Nanobody substitutions at the helical face of an OmpA-like domain

A helical surface that mixes hydrophobic and charged side chains poses a double problem: a binder has to cover the nonpolar groups while leaving each charge either a partner or access to water. The site examined here was such a surface, on an OmpA-like domain-containing protein from Alphaproteobacteria, and the binder was a nanobody of 119 residues. All structures and outcomes were computed, and none was measured by experiment.

Target sequence: MFRRYPLLIALSVGLALATSVGAQQTNADTLKIYFQTGSAGISSDGRGTLDQAARLFRDGNPIVMIVAGGADTVGKPDYNLRLSIWRAQAVADGLVERGIPVDRLQVLGRGTSELAVETDDGIAKRENRVVEISWR

Starting nanobody: EVQLLESGGGEVQPGGSLRLSCAASGFTFPIYGMSWYRQAPGKQREWVSVIMRGGHTAYAESVKGRFTISRDNAKNTLYLQMSSLRAEDTAVYYCAKYDTDVVDDPDYWGQGTLVTVKP

Predicted starting complex, target first:
């Protein structure tokens, strides 16, 4: 007795690789800045993303940049709506400081509408504490 | 110092419209977020709408599509256009100013203007 086999593992690994490509395409034209719970403070990583957005604006001259704020489901809906617009405003202020004209920005707060990751109510989730910057 | 003076309240029929105004003074109006709040008899004060320094707005679900917040930075005036008014909109409406944090309760309030929706 001896036994042998195993090429089965290699074949299953190859098939799983194809499914990850679709997820990355959903984020191809969006820059993201993440926030701590209850905060609209922009981190050093977030300031780097603002610099990247400013370079993109300068090089691409888009018609408009869209700054959409979000929140996770911790807290009341009205609080999260205000928090999301506060985050979006902080990002927009950072973009204006970097030379983007205010009339080329569309700024909105989504509260807990259109979560990046669907969760039940009351769930802290970093991916949902986000401002997304897109452009056209 | 900071002064917020609301006007435009009154009685209106259901389905009617009113425009509230808030004259602001004592601060650099264009750089601060402003809100409307309301307090119905026997209830806690509730947020109605906010407008940010860049003109960006958000609304409580109960008024979305019926109320419009706006500001005139040249006149230092905040507005609330109310339409399709209902009995449950009856309240004292307050103009409010935030210092820097629009998430928390406002730092300054007006004295309020009464809106009564009656059949």
């Amino acid at each position: 007795m001896f036994r042998r086999y195993p090429l089965l593992i290699a074949l299953s690994v190859g098939l799983a690789l194809a499914t990850s490509v679709g997820a990355q395409q959903t984020n191809a034209d969006t820059l993201k800045i993440y926030f701590q719970t209850g905060s609209a403070g922009i981190s050093s990583d977030g300031r780097g993303t603002l610099d990247q957005a400013a370079r993109l604006f300068r090089d691409g001259n888009p018609i408009v940049m869209i700054v959409a704020g979000g929140a996770d489901t911790v807290g009341k809906p009205d609080y999260n709506l205000r928090l999301s617009i506060w985050r979006a405003q902080a990002v927009a202020d950072g973009l204006v400081e970097r030379g983007i004209p205010v009339d080329r920005l569309q700024v909105l707060g989504r509260g807990t509408s259109e979560l990046a990751v669907e969760t039940d109510d009351g769930i802290a989730k970093r991916e949902n504490r986000v401002v997304e910057i897109s452009w056209r | 110092e900071v002064q917020l003076l609301e006007s435009g309240g009154g009685e209106v029929q259901p389905g009617g419209s009113l425009r509230l105004s808030c004259a602001a003074s004592g601060f650099t109006f264009p750089i601060y977020g402003m809100s409307w709040y309301r307090q119905a008899p026997g209830k806690q004060r509730e947020w109605v709408s906010v407008i940010m320094r860049g003109g960006h707005t958000a609304y409580a679900e109960s008024v979305k599509g019926r109320f419009t917040i706006s500001r005139d930075n040249a006149k230092n005036t905040l507005y609330l256009q109310m339409s399709s008014l209902r009995a449950e909109d009856t309240a004292v409406y307050y103009c409010a100013k935030y210092d820097t944090d629009v998430v928390d309760d406002p730092d300054y309030w007006g004295q309020g203007t009464l809106v009564t929706v009656k059949p």

Residues were numbered sequentially along each chain, not by an antibody scheme. Each mutant carried one substitution in the binder and was compared with the running best. At first this was the starting nanobody, which could not be placed reliably on the target.

The CDR2 substitution Arg53 to Asn was predicted to weaken binding. It exchanged a long, positively charged side chain for a short, neutral amide. Neither version had a dependable pose, so the loss could not be traced to a contact, and Arg53 stayed.

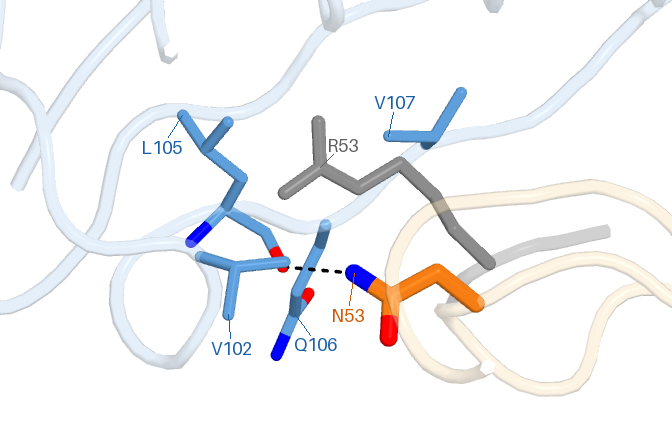
Arg53 to Asn, with the old binder laid onto the new pose, showing the old side chain in gray, the new one in orange and target Val102, Leu105, Gln106 and Val107 in blue. Here and below, any dashes link polar atoms that lie close in one sampled model; the description keeps to bonds found in a majority of the models.

Against the target, Asp101 to Tyr in CDR3 made for a worse predicted binder. A small acid gave way to a bulky aromatic ring, but the placement remained uncertain and offered no explanation. The mutant was dropped.

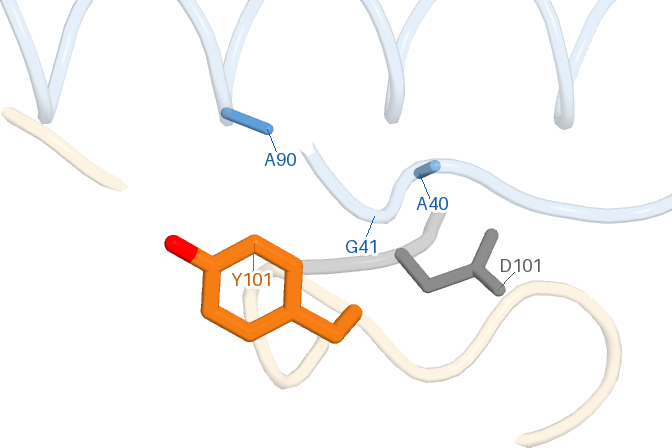
Asp101 to Tyr near target Ala40, Gly41 and Ala90, with the old binder laid onto the new pose.

In the Arg53 to Ser mutant, the modelled interaction was weakened, again without a trustworthy pose. Serine, like asparagine, removed both length and charge, which suggested that at least one of these mattered at this position. Arginine was retained.

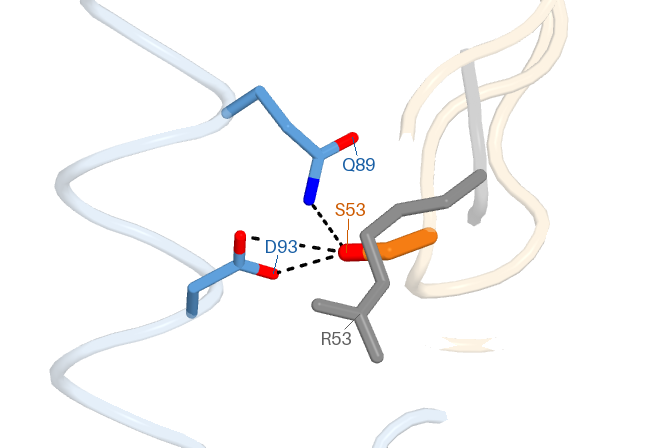
Arg53 to Ser, with target Gln89 and Asp93.

With Gly54 changed to Asn in CDR2, interaction with the target was expected to be disfavoured. Glycine allows backbone angles that most residues resist, so the loop may have needed that freedom, although no reliable complex was available to check the idea. Gly54 was kept.

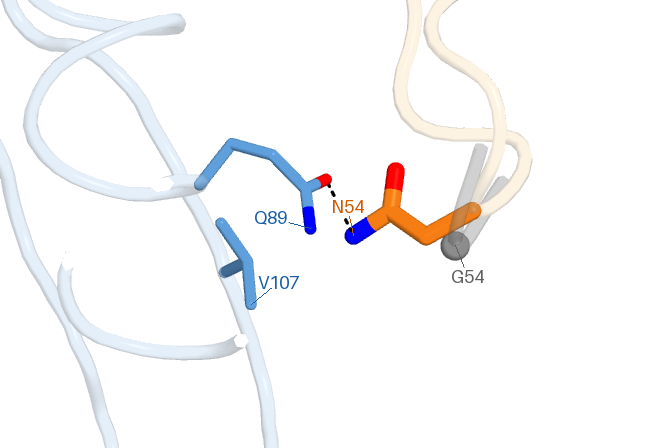
Gly54 to Asn, with target Gln89 and Val107.

When the binder underwent Val50 to Thr in CDR2, its complex was predicted to form less readily. Threonine has nearly the shape of valine, with a hydroxyl in place of a methyl group. The added polarity was a plausible cost, but the pose was too uncertain to show where, and valine stayed.

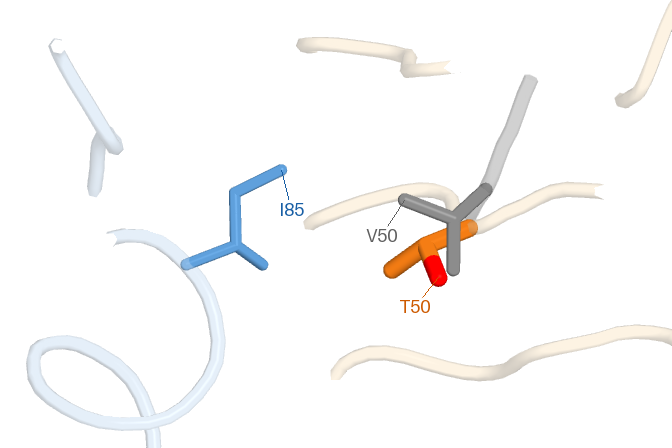
Val50 to Thr, with target Ile85.

Asp101 to Leu left the nanobody a weaker binder in the model and was discarded. Both an aromatic and an aliphatic replacement had now fared worse than aspartate, suggesting that hydrophobic bulk was of no use here. There were still no dependable contacts to consult.

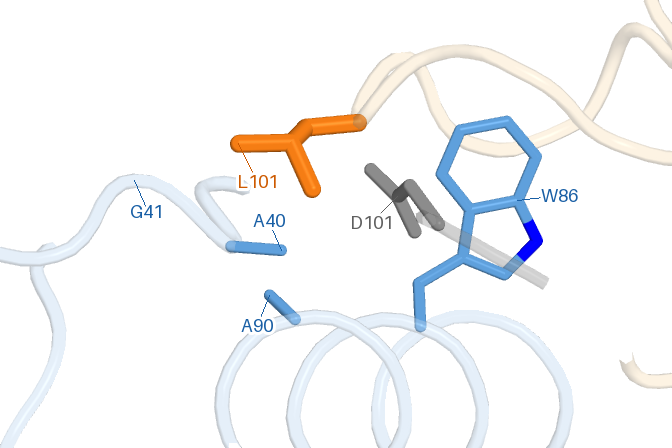
Asp101 to Leu near target Ala40, Gly41, Trp86 and Ala90, with the old binder laid onto the new pose.

The CDR2 substitution His56 to Ala greatly strengthened predicted binding. The nanobody now took up a well-defined position, with Ala56 resting against target Ile85 and Val107. These branched hydrophobic residues, one from a helix and one from a strand, offered a natural seat for a methyl group. The imidazole of histidine had probably been too large or too polar for it. This mutant became the running best.

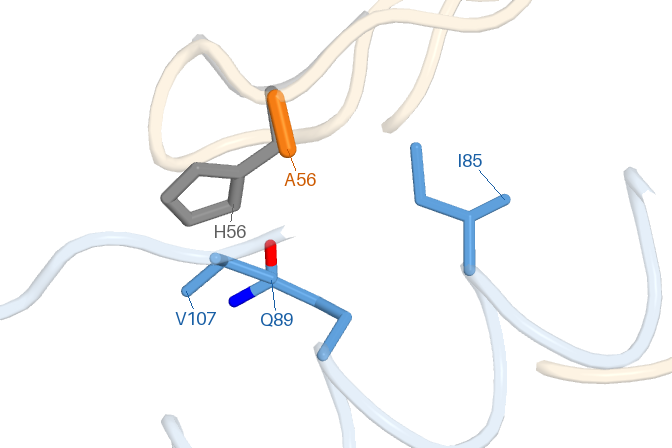
His56 to Ala, with target Ile85, Gln89 and Val107.

Against the target, Arg53 to Tyr made for a far worse predicted binder. In the running best, Arg53 lay against target Gln89 and formed a salt bridge with target Asp93, whereas the tyrosine mutant could no longer be placed with confidence. Asparagine, serine and tyrosine had all fallen short, so neither polarity nor bulk seemed to stand in for a positive charge on a long, flexible chain. Arg53 remained.

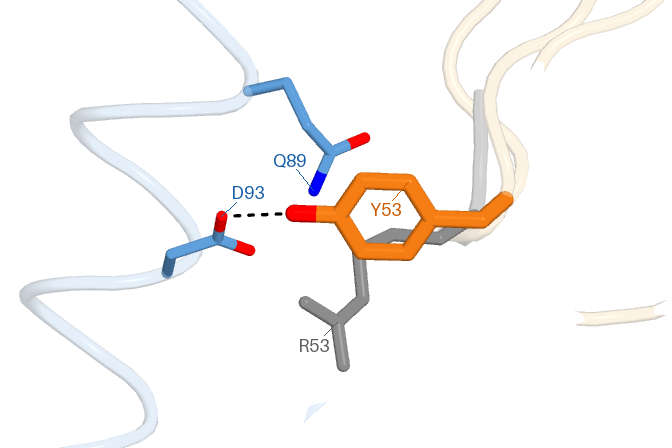
Arg53 to Tyr, with target Gln89 and Asp93.

In the CDR3 mutant Thr100 to Pro, the computed interaction was strengthened. Both residues only grazed target Trp86, and the contacts changed further along the loop. Binder Asp104 gave up its packing against target Tyr79 and settled against target Arg82, while binder Val103 lost its packing against target Arg82 and Leu83. Because proline restricts the backbone, the benefit may have come from a reshaped loop. Pro100 joined Ala56 in the running best.

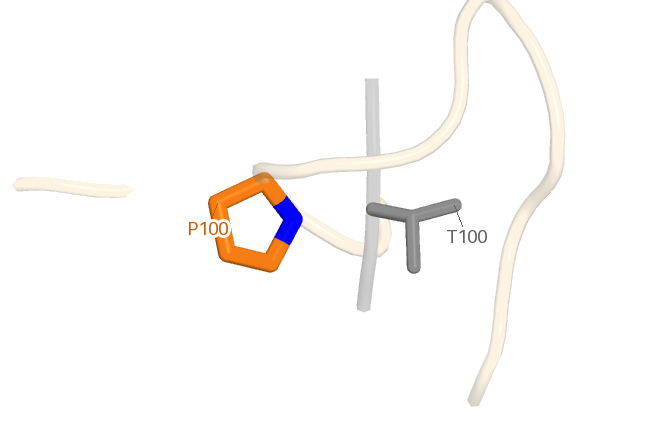
Thr100 to Pro, with no target residue close enough to be drawn.

With Asp104 changed to Tyr in CDR3, interaction was expected to be strongly disfavoured. The aspartate had lain against target Arg82 and formed a salt bridge with it. Tyrosine instead made a hydrogen bond to target Tyr79 and leaned on target Tyr79, Leu83 and Trp86. This broader contact apparently could not repay the loss of the charge pair, and Asp104 was kept.

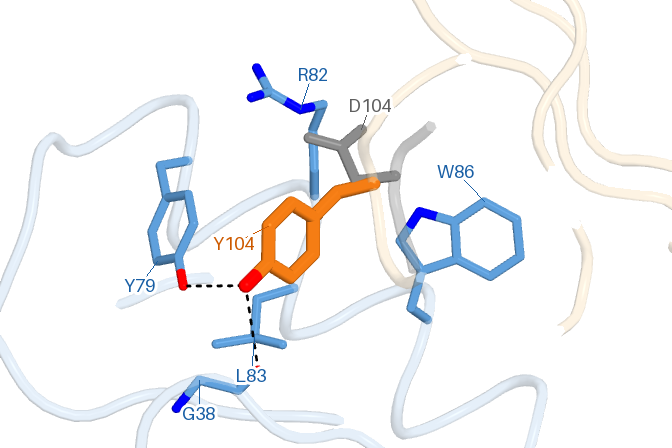
Asp104 to Tyr, with target Tyr79, Arg82, Leu83 and Trp86.

When the binder underwent Pro100 to Val, its complex was predicted to form about as readily. Proline had brushed target Trp86, and valine made no lasting contact with the target. The proline ring therefore seemed dispensable. Since valine resembles threonine without its hydroxyl, the earlier gain may have owed more to a nonpolar side chain within the loop than to rigidity. The running best kept Pro100.

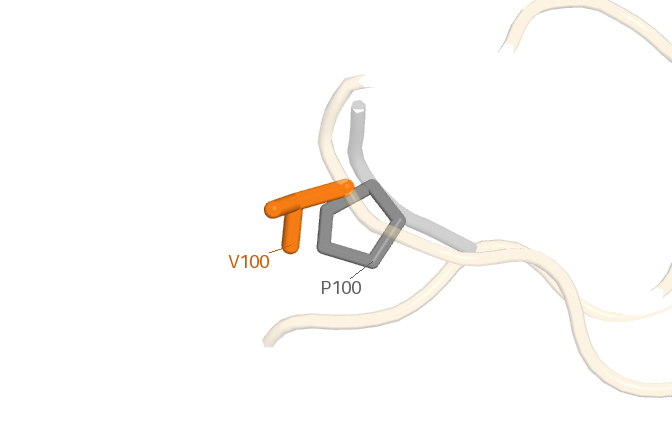
Pro100 to Val, with no target residue near enough to appear.

Gly33 to Ala in CDR1 left the nanobody a stronger binder in the model. Glycine had made no persistent contact, while the added methyl group met target Trp86. It probably filled a small space beside the indole ring, burying nonpolar surface with little risk of crowding. Ala33 was carried forward with Ala56 and Pro100.

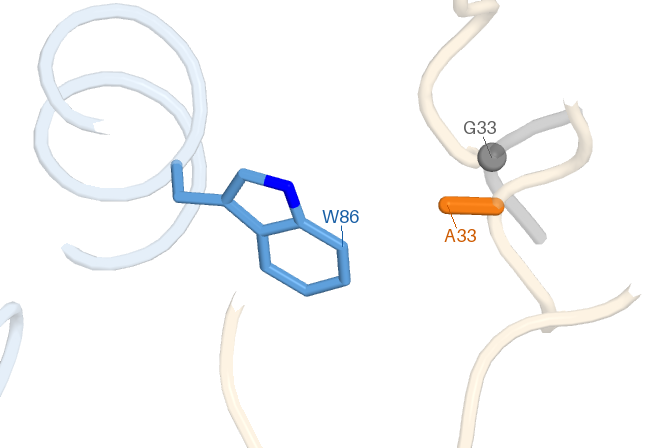
Gly33 to Ala, with target Trp86.

The CDR3 substitution Val102 to Asp in the binder weakened predicted binding. Valine had not touched the target consistently, and aspartate only skimmed target Trp86, so direct contacts explained little. A carboxylate may have been costly near that ring, or valine may have helped to support the loop. Valine stayed.

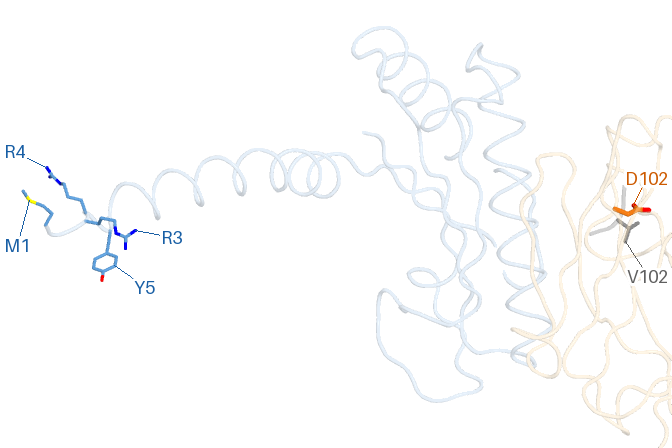
Binder Val102 to Asp, with target Met1, Arg3, Arg4 and Tyr5.

Against the target, Tyr98 to Arg in CDR3 made for a far worse predicted binder. Arginine still lay against target Trp86, as tyrosine had, but the pose shifted and binder Val103 picked up contact with target Leu83. A flexible cation apparently could not hold the geometry set by the aromatic ring, even with the same partner. Tyr98 was retained.

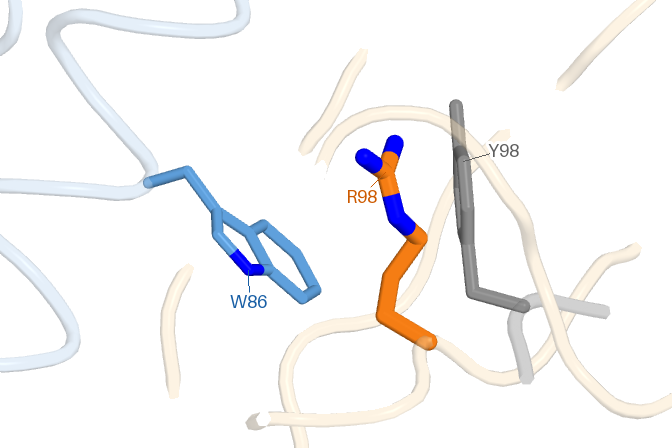
Tyr98 to Arg, with target Trp86.

In the mutant with binder Val102 changed to Asn, the modelled interaction was weakened. Asparagine made a glancing contact with target Trp86, where valine had made no steady one. Elsewhere, binder Val50 gained contact with target Trp86 and binder Val103 with target Arg82 and Leu83, while binder Asp104 lost its packing against target Arg82. This partly reversed the rearrangement seen with Pro100. As both aspartate and neutral asparagine had fared worse, loss of valine's support for the loop seemed a likelier cause than charge alone. The mutant was set aside.

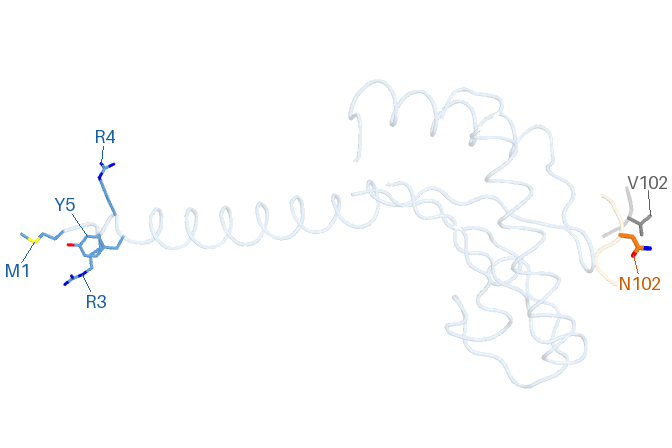
Binder Val102 to Asn, with target Met1, Arg3, Arg4 and Tyr5.

With Asp101 changed to Ser, interaction was expected to be essentially unaffected. Neither residue held a contact with the target, and the negative charge appeared unnecessary. The earlier losses with tyrosine and leucine were consistent with a preference for small polar residues, although those mutants had been made from the starting nanobody. Asp101 remained in place.

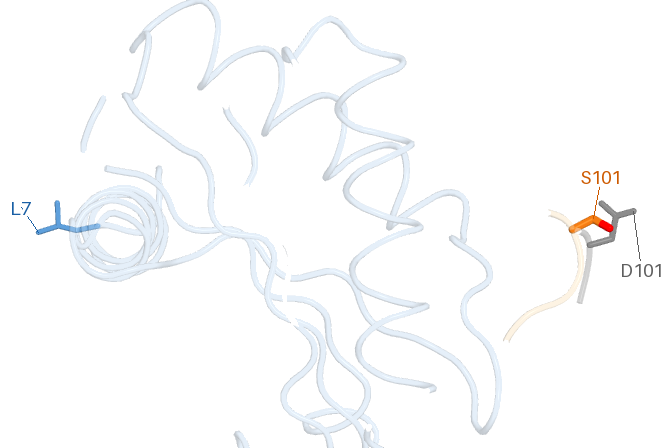
Asp101 to Ser, with target Leu7.

When the binder underwent Asp105 to Glu in CDR3, its complex was predicted to form about as readily as before. The substitution preserved the charge and added one methylene group. Neither acid engaged the target steadily, which probably explained the tolerance, and the running best was unchanged.

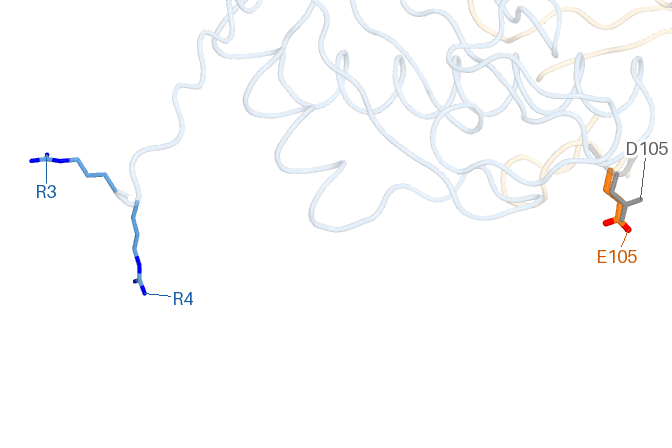
Asp105 to Glu, with target Arg3 and Arg4.

The best design of the series combined Gly33 to Ala, His56 to Ala and Thr100 to Pro. It ranked far above the starting nanobody, and its interface was predicted with confidence.

Final nanobody: EVQLLESGGGEVQPGGSLRLSCAASGFTFPIYAMSWYRQAPGKQREWVSVIMRGGATAYAESVKGRFTISRDNAKNTLYLQMSSLRAEDTAVYYCAKYDPDVVDDPDYWGQGTLVTVKP

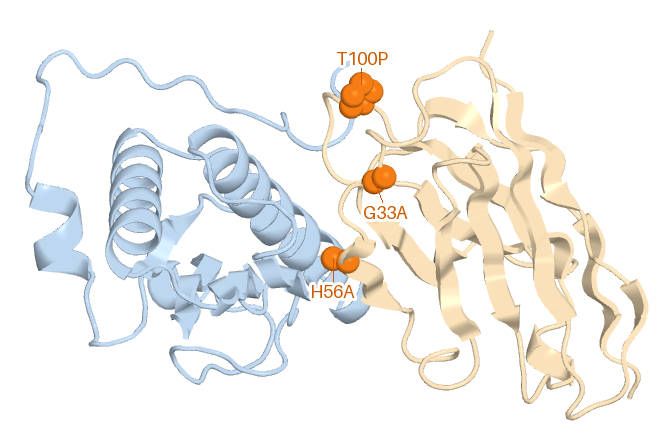
The whole final complex, with the target in pale blue, the binder in pale orange and the side chains that differ from the start as orange spheres.

Overall, the predictions favoured a binder that fitted closely around target Ile85 and Trp86. The tryptophan was met by a small Ala33, an aromatic Tyr98 and the hydrophobic Met52 and Val103 of the binder, while another small residue, Ala56, covered target Ile85 and Val107. Met52 also reached target Ile85 and Gln89, and Val103 reached target Ala40. Binder framework residue Trp47 lay across target Asp78, Leu81 and Arg82, with binder Ala58 also against that leucine. Positions 47, 52, 58 and 103 were never varied, so their importance rested on modelled contacts alone.

Beside this nonpolar centre, the predictions favoured two charged binder residues. Asp104 paired with target Arg82, and Arg53 lay along target Gln89, although its salt bridge to target Asp93 in an earlier running best was not among the final contacts. Within CDR3, they favoured proline or valine at 100 and valine at 102, and they tolerated serine at 101 and glutamate at 105. They weighed against histidine at 56, arginine at 98, bulky hydrophobic residues at 101, polar replacements for binder Val50, Gly54 or Val102, and giving up the charge at 53 or 104.